# Fitting an antibody to a charged helix and its neighbors

Lysine and arginine make awkward binding partners: their charged tips prefer water, while their long stems can lie against nonpolar surfaces. This site, on a membrane protein from Alphaproteobacteria, presents both residues among hydrophobic side chains and exposed backbone. A binder has to make up for the water it displaces from each polar group.

The target sequence, which may be one domain of the protein: MPSSKAAKPTAIQYNWLRRGLTQPGGKLPLFDTNGRQVPAKTVQACIKHGWAEPWFANPLKPDWLVCKLTARGRKMAKDGAE

The starting antibody Fv: VH: QVQLQQSRAELARPGASVKMSCKASGYLFDDTTFQWVKQRPGQALEWIGYILYSDGYIKNNQKFKDKATLTADKSSSTAYMQLSSLTSDDSAVYYCARDDDDDEYWGQGTTLTVSS VL: DIVLTQSPAILSVTPGDSVSLSCRASQSVYKYLHWYQQRSHESPRLLITYASTLESGIPSRFSGNGSGTDFTLNINSVETEDFGMYFCQQVLWYPTTFGGGTKLEIK

Numbering runs sequentially along each chain, without a standard antibody scheme. All structures and outcomes here are model predictions, untested by experiment. Each mutant is built from the current lead, initially the starting Fv, and compared with it.

## The light-chain CDR3 and heavy-chain CDR2

What happens with light-chain L92->K and Y94->R?

Prediction: Binding is much weaker. In the starting design, L92 rests against target P54 and L65, and Y94 against target I47. The mutant cannot be placed reliably, so its contacts are unknown, but positive charges are plausibly a poor match for these nonpolar partners.

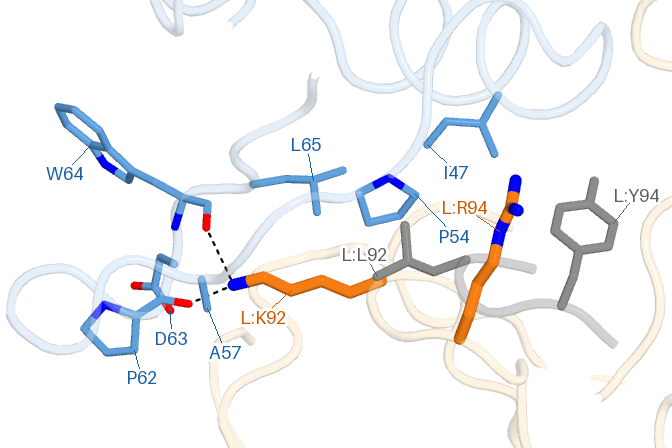
Light-chain L92->K and Y94->R near target I47, P54 and L65, with old side chains in gray, new ones in orange and target residues in blue. The close-ups each come from a single predicted structure, whose polar contacts are dashed; only those that persist from model to model count as bonds in the text.

How do heavy-chain Y50->Q and Y57->R fare?

Prediction: Affinity increases, and this mutant becomes the current lead. Q50 keeps the tyrosine's hydrogen bond to the backbone of target K48 with less bulk. Y57 lies against target H49, G50 and R72, whereas R57 hydrogen-bonds to the H49 backbone and stays beside R72 despite their like charges. Heavy-chain S54 gains a bond to the target K5 backbone, while heavy-chain D55 loses its salt bridge to R72. The backbone bonds may outweigh the electrostatic cost.

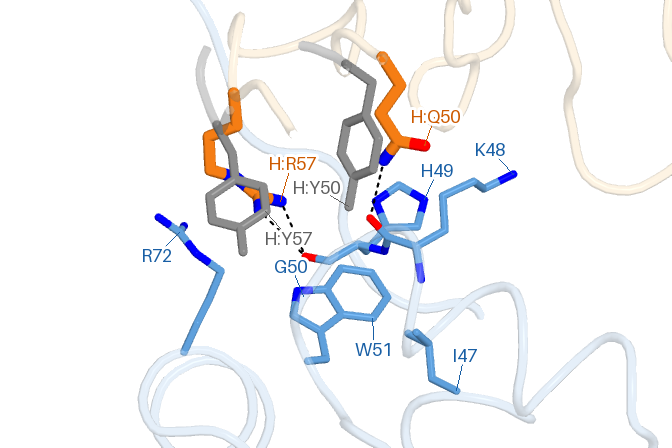
Heavy-chain Y50->Q and Y57->R beside target K48, H49, G50 and R72.

What about light-chain W93->Y with T96->Y?

Prediction: The mutant is superior by the score, and both swaps carry forward. Y93 preserves the tryptophan's contact with target P54. T96 has no consistent partner, but the longer Y96 reaches target Q44 with a hydrogen bond, a plausible source of the gain. Elsewhere, heavy-chain S54 settles against target A7 and heavy-chain Q50 loses its backbone partner at target K48.

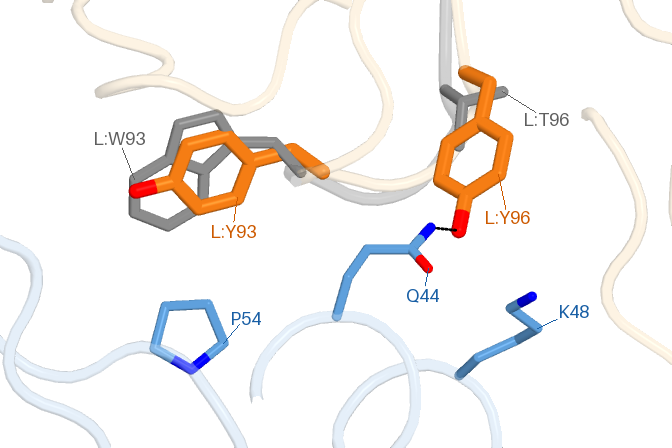
Light-chain W93->Y and T96->Y with target Q44, K48 and P54.

## The light-chain tyrosines

What follows from light-chain Y50->R and Y96->D?

Prediction: Affinity decreases sharply. Y50 covers target A40, K41 and Q44. R50 still meets all three, now hydrogen-bonding to Q44, but brings positive charge toward K41. The short D96 loses the tyrosine's bond to Q44, and the backbone of light-chain V91 lets go of that residue too. Disrupting the network around Q44 may account for the drop.

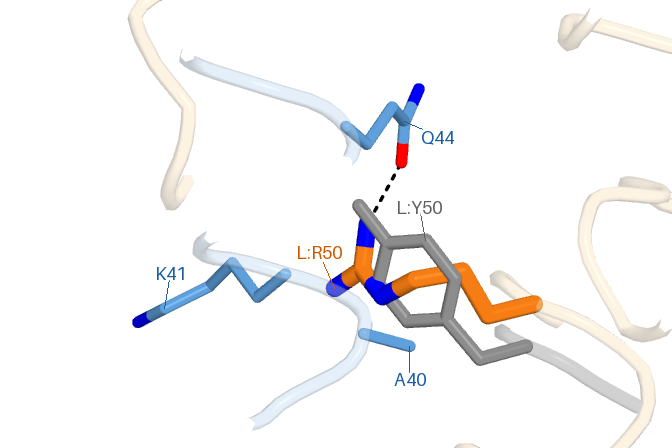
Light-chain Y50->R next to target A40, K41 and Q44.

Where do light-chain Y30->M and Y94->D lead?

Prediction: Binding is far weaker, and no dependable complex emerges. In the current lead, Y30 spreads across target A57, D63, W64 and L65, while Y94 only grazes target I47 and K48. Methionine lacks the broad ring, and aspartate may sit poorly beside I47; either could be responsible.

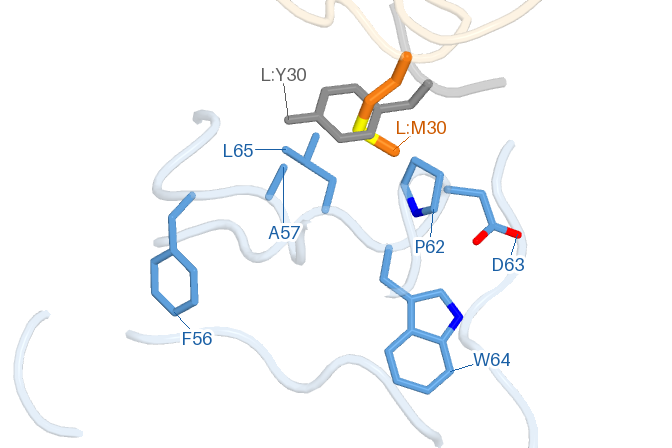
Light-chain Y30->M by target A57, D63, W64 and L65.

## The target's lysines

What do heavy-chain S54->R and D99->N do?

Prediction: The mutant is inferior by the score. S54 touches target A7 and hydrogen-bonds to its backbone, whereas R54 leans on target K5, another cation. N99 keeps the shape of aspartate without the charge, and the salt bridge to target K48 fades to a glancing contact. Both swaps make the binder more positive, which probably suits this site poorly.

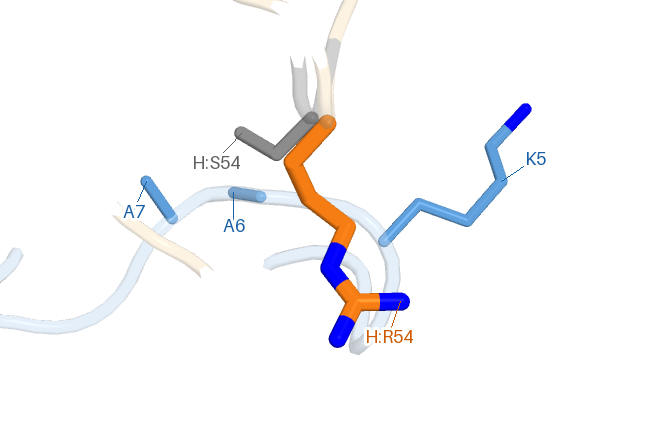
Heavy-chain S54->R alongside target K5, A6 and A7.

How does the design respond to heavy-chain D99->I and D102->L?

Prediction: Affinity falls steeply, and the binding geometry becomes uncertain. In the current lead, these aspartates form salt bridges with target K48 and K41, respectively. Hydrocarbon side chains cannot replace that charge pairing, a likely reason for the loss.

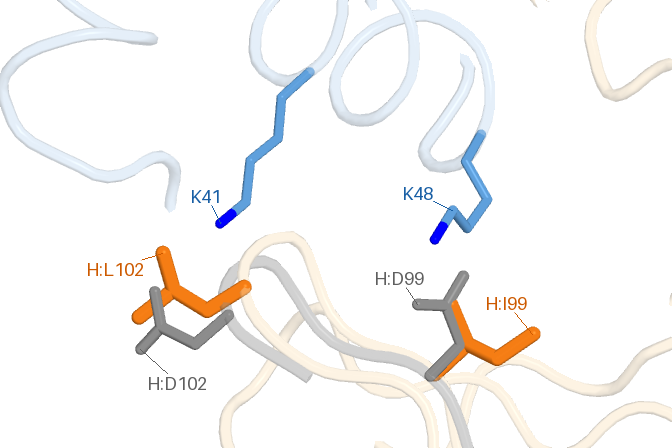
Heavy-chain D99->I and D102->L, overlaid on the current lead's pose, with target K41 and K48.

And heavy-chain D31->N together with light-chain Y94->W?

Prediction: Binding is stronger, making this the current lead. D31 merely brushes target H49, and N31 is similarly peripheral, near target A7 and H49. W94 turns the tyrosine's faint contact into firm packing against target K48, plausibly along its stem. In the heavy chain, Q50 regains its bond to the K48 backbone, D99 nestles against K48, and D101 meets target A45 while losing a backbone bond to target K41. A tighter enclosure of K48 is an appealing explanation, though neither swap is tested alone.

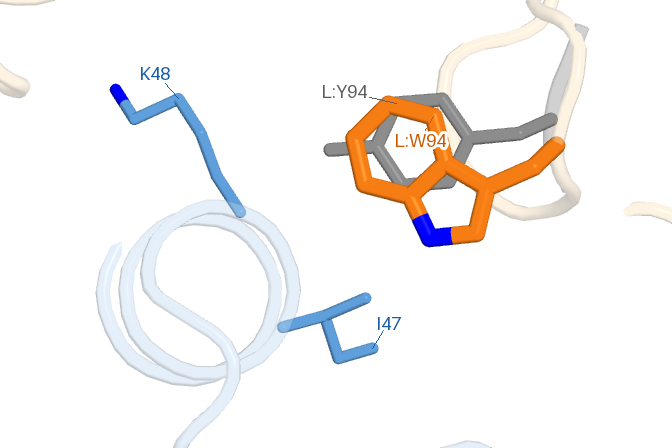
Light-chain Y94->W beside target I47 and K48.

What comes of heavy-chain D30->I and D99->Q?

Prediction: The mutant is far inferior by the score, with no trustworthy placement on the target. In the current lead, D30 forms a salt bridge with target K5 and D99 with target K48. Isoleucine is nonpolar and glutamine is neutral, so neither can balance a lysine's charge.

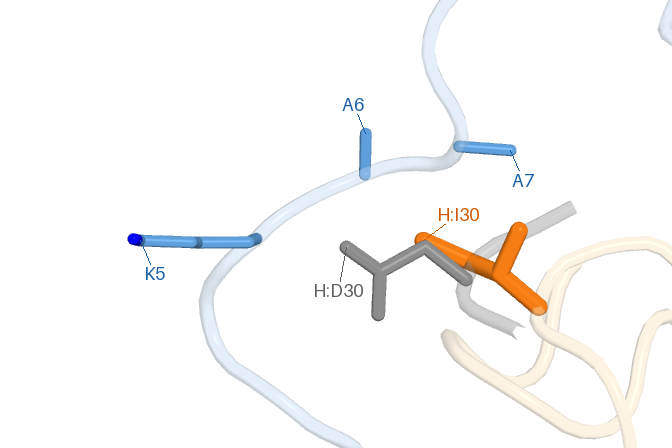
Heavy-chain D30->I near target K5, A6 and A7.

## The target's N-terminal loop and the surrounding surface

What is the effect of heavy-chain S54->A and R57->Y?

Prediction: Affinity is essentially unchanged, so the current lead stays. A54 gives up serine's hydrogen bonds to the backbone of target K5 and A7 and simply touches A7. Y57 trades arginine's bond to the target H49 backbone for packing against target H49, G50 and R72, and heavy-chain D55 recovers its salt bridge to R72. Gains and losses appear to cancel, so arginine is not essential here.

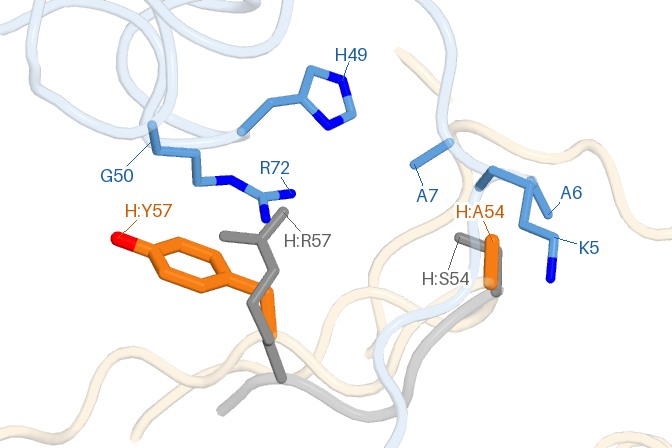
Heavy-chain S54->A and R57->Y with target K5, A7, H49, G50 and R72.

How about heavy-chain N31->Q and S54->N?

Prediction: Binding is about the same, and neither swap is kept. Unlike the loosely engaged N31, Q31 rests on target H49 and bonds to it through its own backbone, but heavy-chain D101 loses its bond to that histidine. N54 retains a bond to the target K5 backbone and drops serine's bond to target A7. This looks like another even exchange.

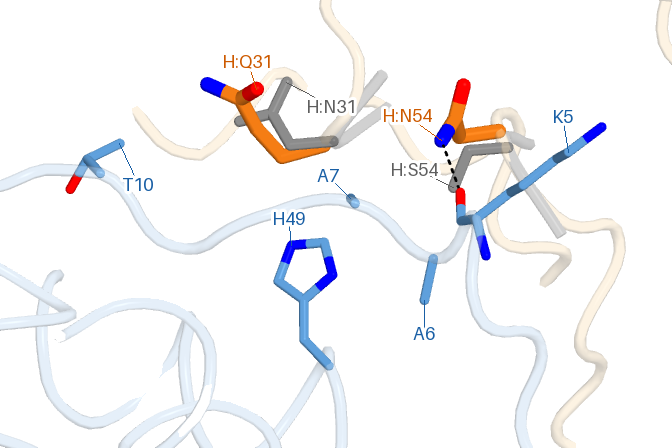
Heavy-chain N31->Q and S54->N near target K5, A7 and H49.

What results from heavy-chain D55->V and light-chain L92->E?

Prediction: Affinity decreases greatly, and the model cannot settle on a binding mode. In the current lead, D55 touches target A6, and L92 lies against target P54 and L65. Either charge at light-chain position 92 has now accompanied a large loss, suggesting a preference for a nonpolar residue, although partner swaps cloud both cases.

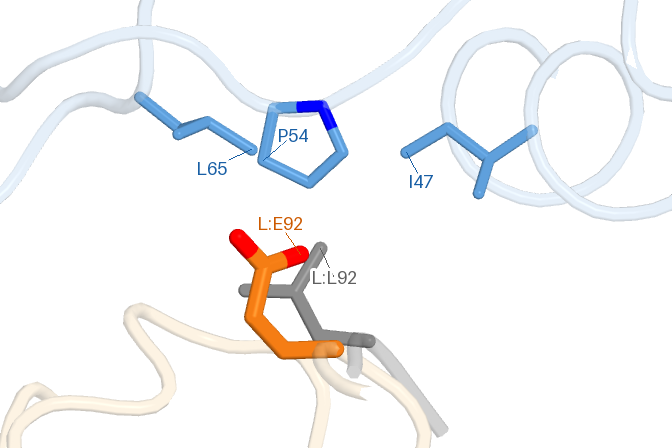
Light-chain L92->E, overlaid on the current lead's pose, by target I47, P54 and L65.

## The heavy-chain CDR3 and its flanking loops

How do heavy-chain S54->M and D101->Q compare with the current lead?

Prediction: Binding is weaker. M54 replaces serine's bonds to target K5 and A7 with packing, and its backbone bonds to target S3. D101 hydrogen-bonds to target Q13 and H49, touches target A45 and forms a salt bridge with target K48. Q101 retains only the Q13 bond, so the loss of this network may explain the decline.

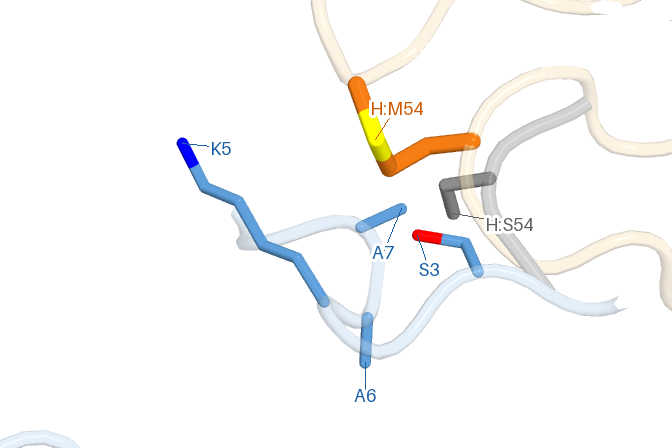
Heavy-chain S54->M against target S3, K5, A6 and A7.

What happens with heavy-chain D55->Q and D101->S?

Prediction: The mutant is much inferior by the score. Q55 leaves aspartate's contact with target A6 and only skims target A7. S101 bonds to target K41 through its backbone but loses the links to target Q13, A45, K48 and H49, presumably being too short and uncharged. Heavy-chain S54 also loses a bond to the target K5 backbone.

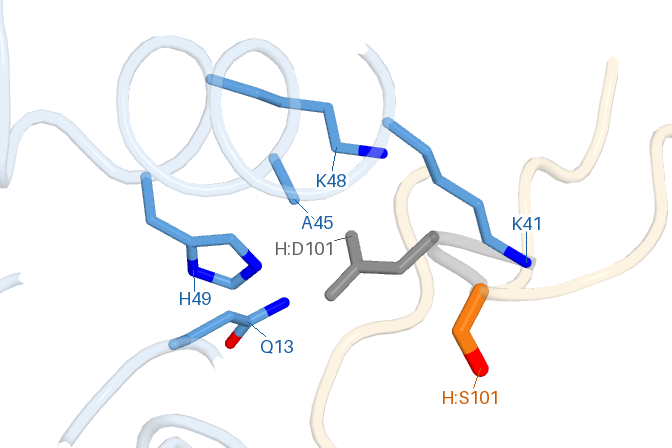
Heavy-chain D101->S among target Q13, K41, A45, K48 and H49.

Where do heavy-chain D99->E and light-chain Y30->L leave the design?

Prediction: Affinity drops substantially. E99 keeps the salt bridge to target K48 but not aspartate's close packing, and heavy-chain D101 slips away from target A45 and H49. L30 holds target D63 and L65 but loses the tyrosine's reach to target A57 and W64. Charge alone seems insufficient when the fit suffers on both chains.

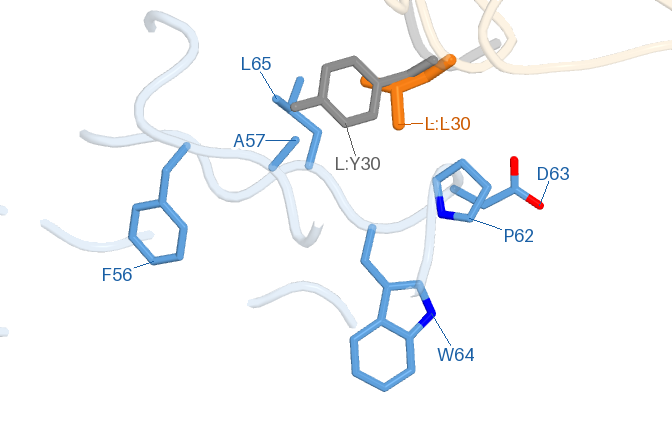
Heavy-chain D99->E's partner swap, light-chain Y30->L, with target A57, D63, W64 and L65.

What about heavy-chain R57->E with light-chain Y30->T?

Prediction: Binding is weaker. E57 exchanges arginine's bond to the target H49 backbone for a salt bridge with target R72. T30, like leucine, keeps target D63 and L65 but misses A57 and W64. Light-chain S67 and G68 pick up target D63 and P62, respectively. The new contacts may soften the loss of the ring, but do not appear to repay it.

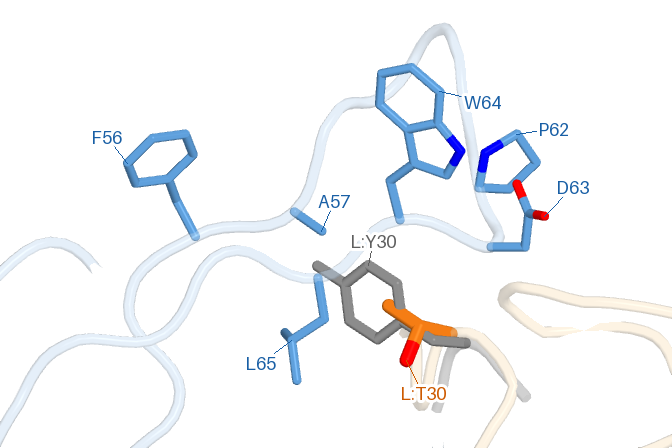
Light-chain Y30->T near target A57, P62, D63, W64 and L65.

How do heavy-chain S54->Y and D99->Y fare?

Prediction: Binding is much weaker, with no reliable structure to inspect. In the current lead, S54 bonds to the backbone of target K5 and A7, and D99 pairs with target K48. Rings could crowd both spots, and tyrosine cannot supply the salt bridge.

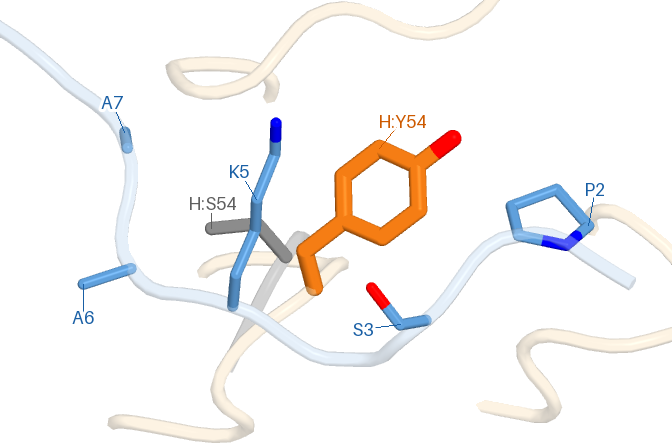
Heavy-chain S54->Y, overlaid on the current lead's pose, beside target K5, A6 and A7.

## What this target wants

The best design combines heavy-chain D31->N, Y50->Q and Y57->R with light-chain W93->Y, Y94->W and T96->Y. Its predicted binding is much stronger than the starting Fv's, and its interface is modelled with confidence.

Its sequence: VH: QVQLQQSRAELARPGASVKMSCKASGYLFDNTTFQWVKQRPGQALEWIGQILYSDGRIKNNQKFKDKATLTADKSSSTAYMQLSSLTSDDSAVYYCARDDDDDEYWGQGTTLTVSS VL: DIVLTQSPAILSVTPGDSVSLSCRASQSVYKYLHWYQQRSHESPRLLITYASTLESGIPSRFSGNGSGTDFTLNINSVETEDFGMYFCQQVLYWPYTFGGGTKLEIK

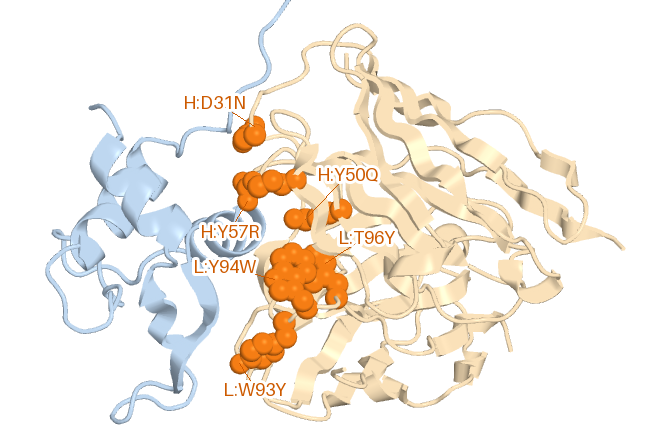
The whole final complex, with the target in pale blue, the binder in pale orange and side chains that differ from the start as orange spheres.

Because swaps come in pairs, preferences at single positions remain inferences. The predictions favor short acids facing the target's lysines: heavy-chain D30 for K5, D102 for K41, and D99 and D101 for K48. Heavy-chain T33 and Q50 and light-chain W94 complete the enclosure of K48.

On the light chain, they favor rings and nonpolar surface: Y30 across target A57 and D63 to L65, L92 and Y93 at target P54, and Y32 and Y50 along the helix. Target Q44 takes hydrogen bonds from light-chain Y96 and the V91 backbone.

The heavy-chain rim looks more forgiving, accommodating serine, alanine or asparagine at 54 and arginine or tyrosine at 57. The predictions argue against neutralizing the heavy-chain acids that meet lysines, putting charge at light-chain 92 or 94, or giving up the ring at light-chain 30.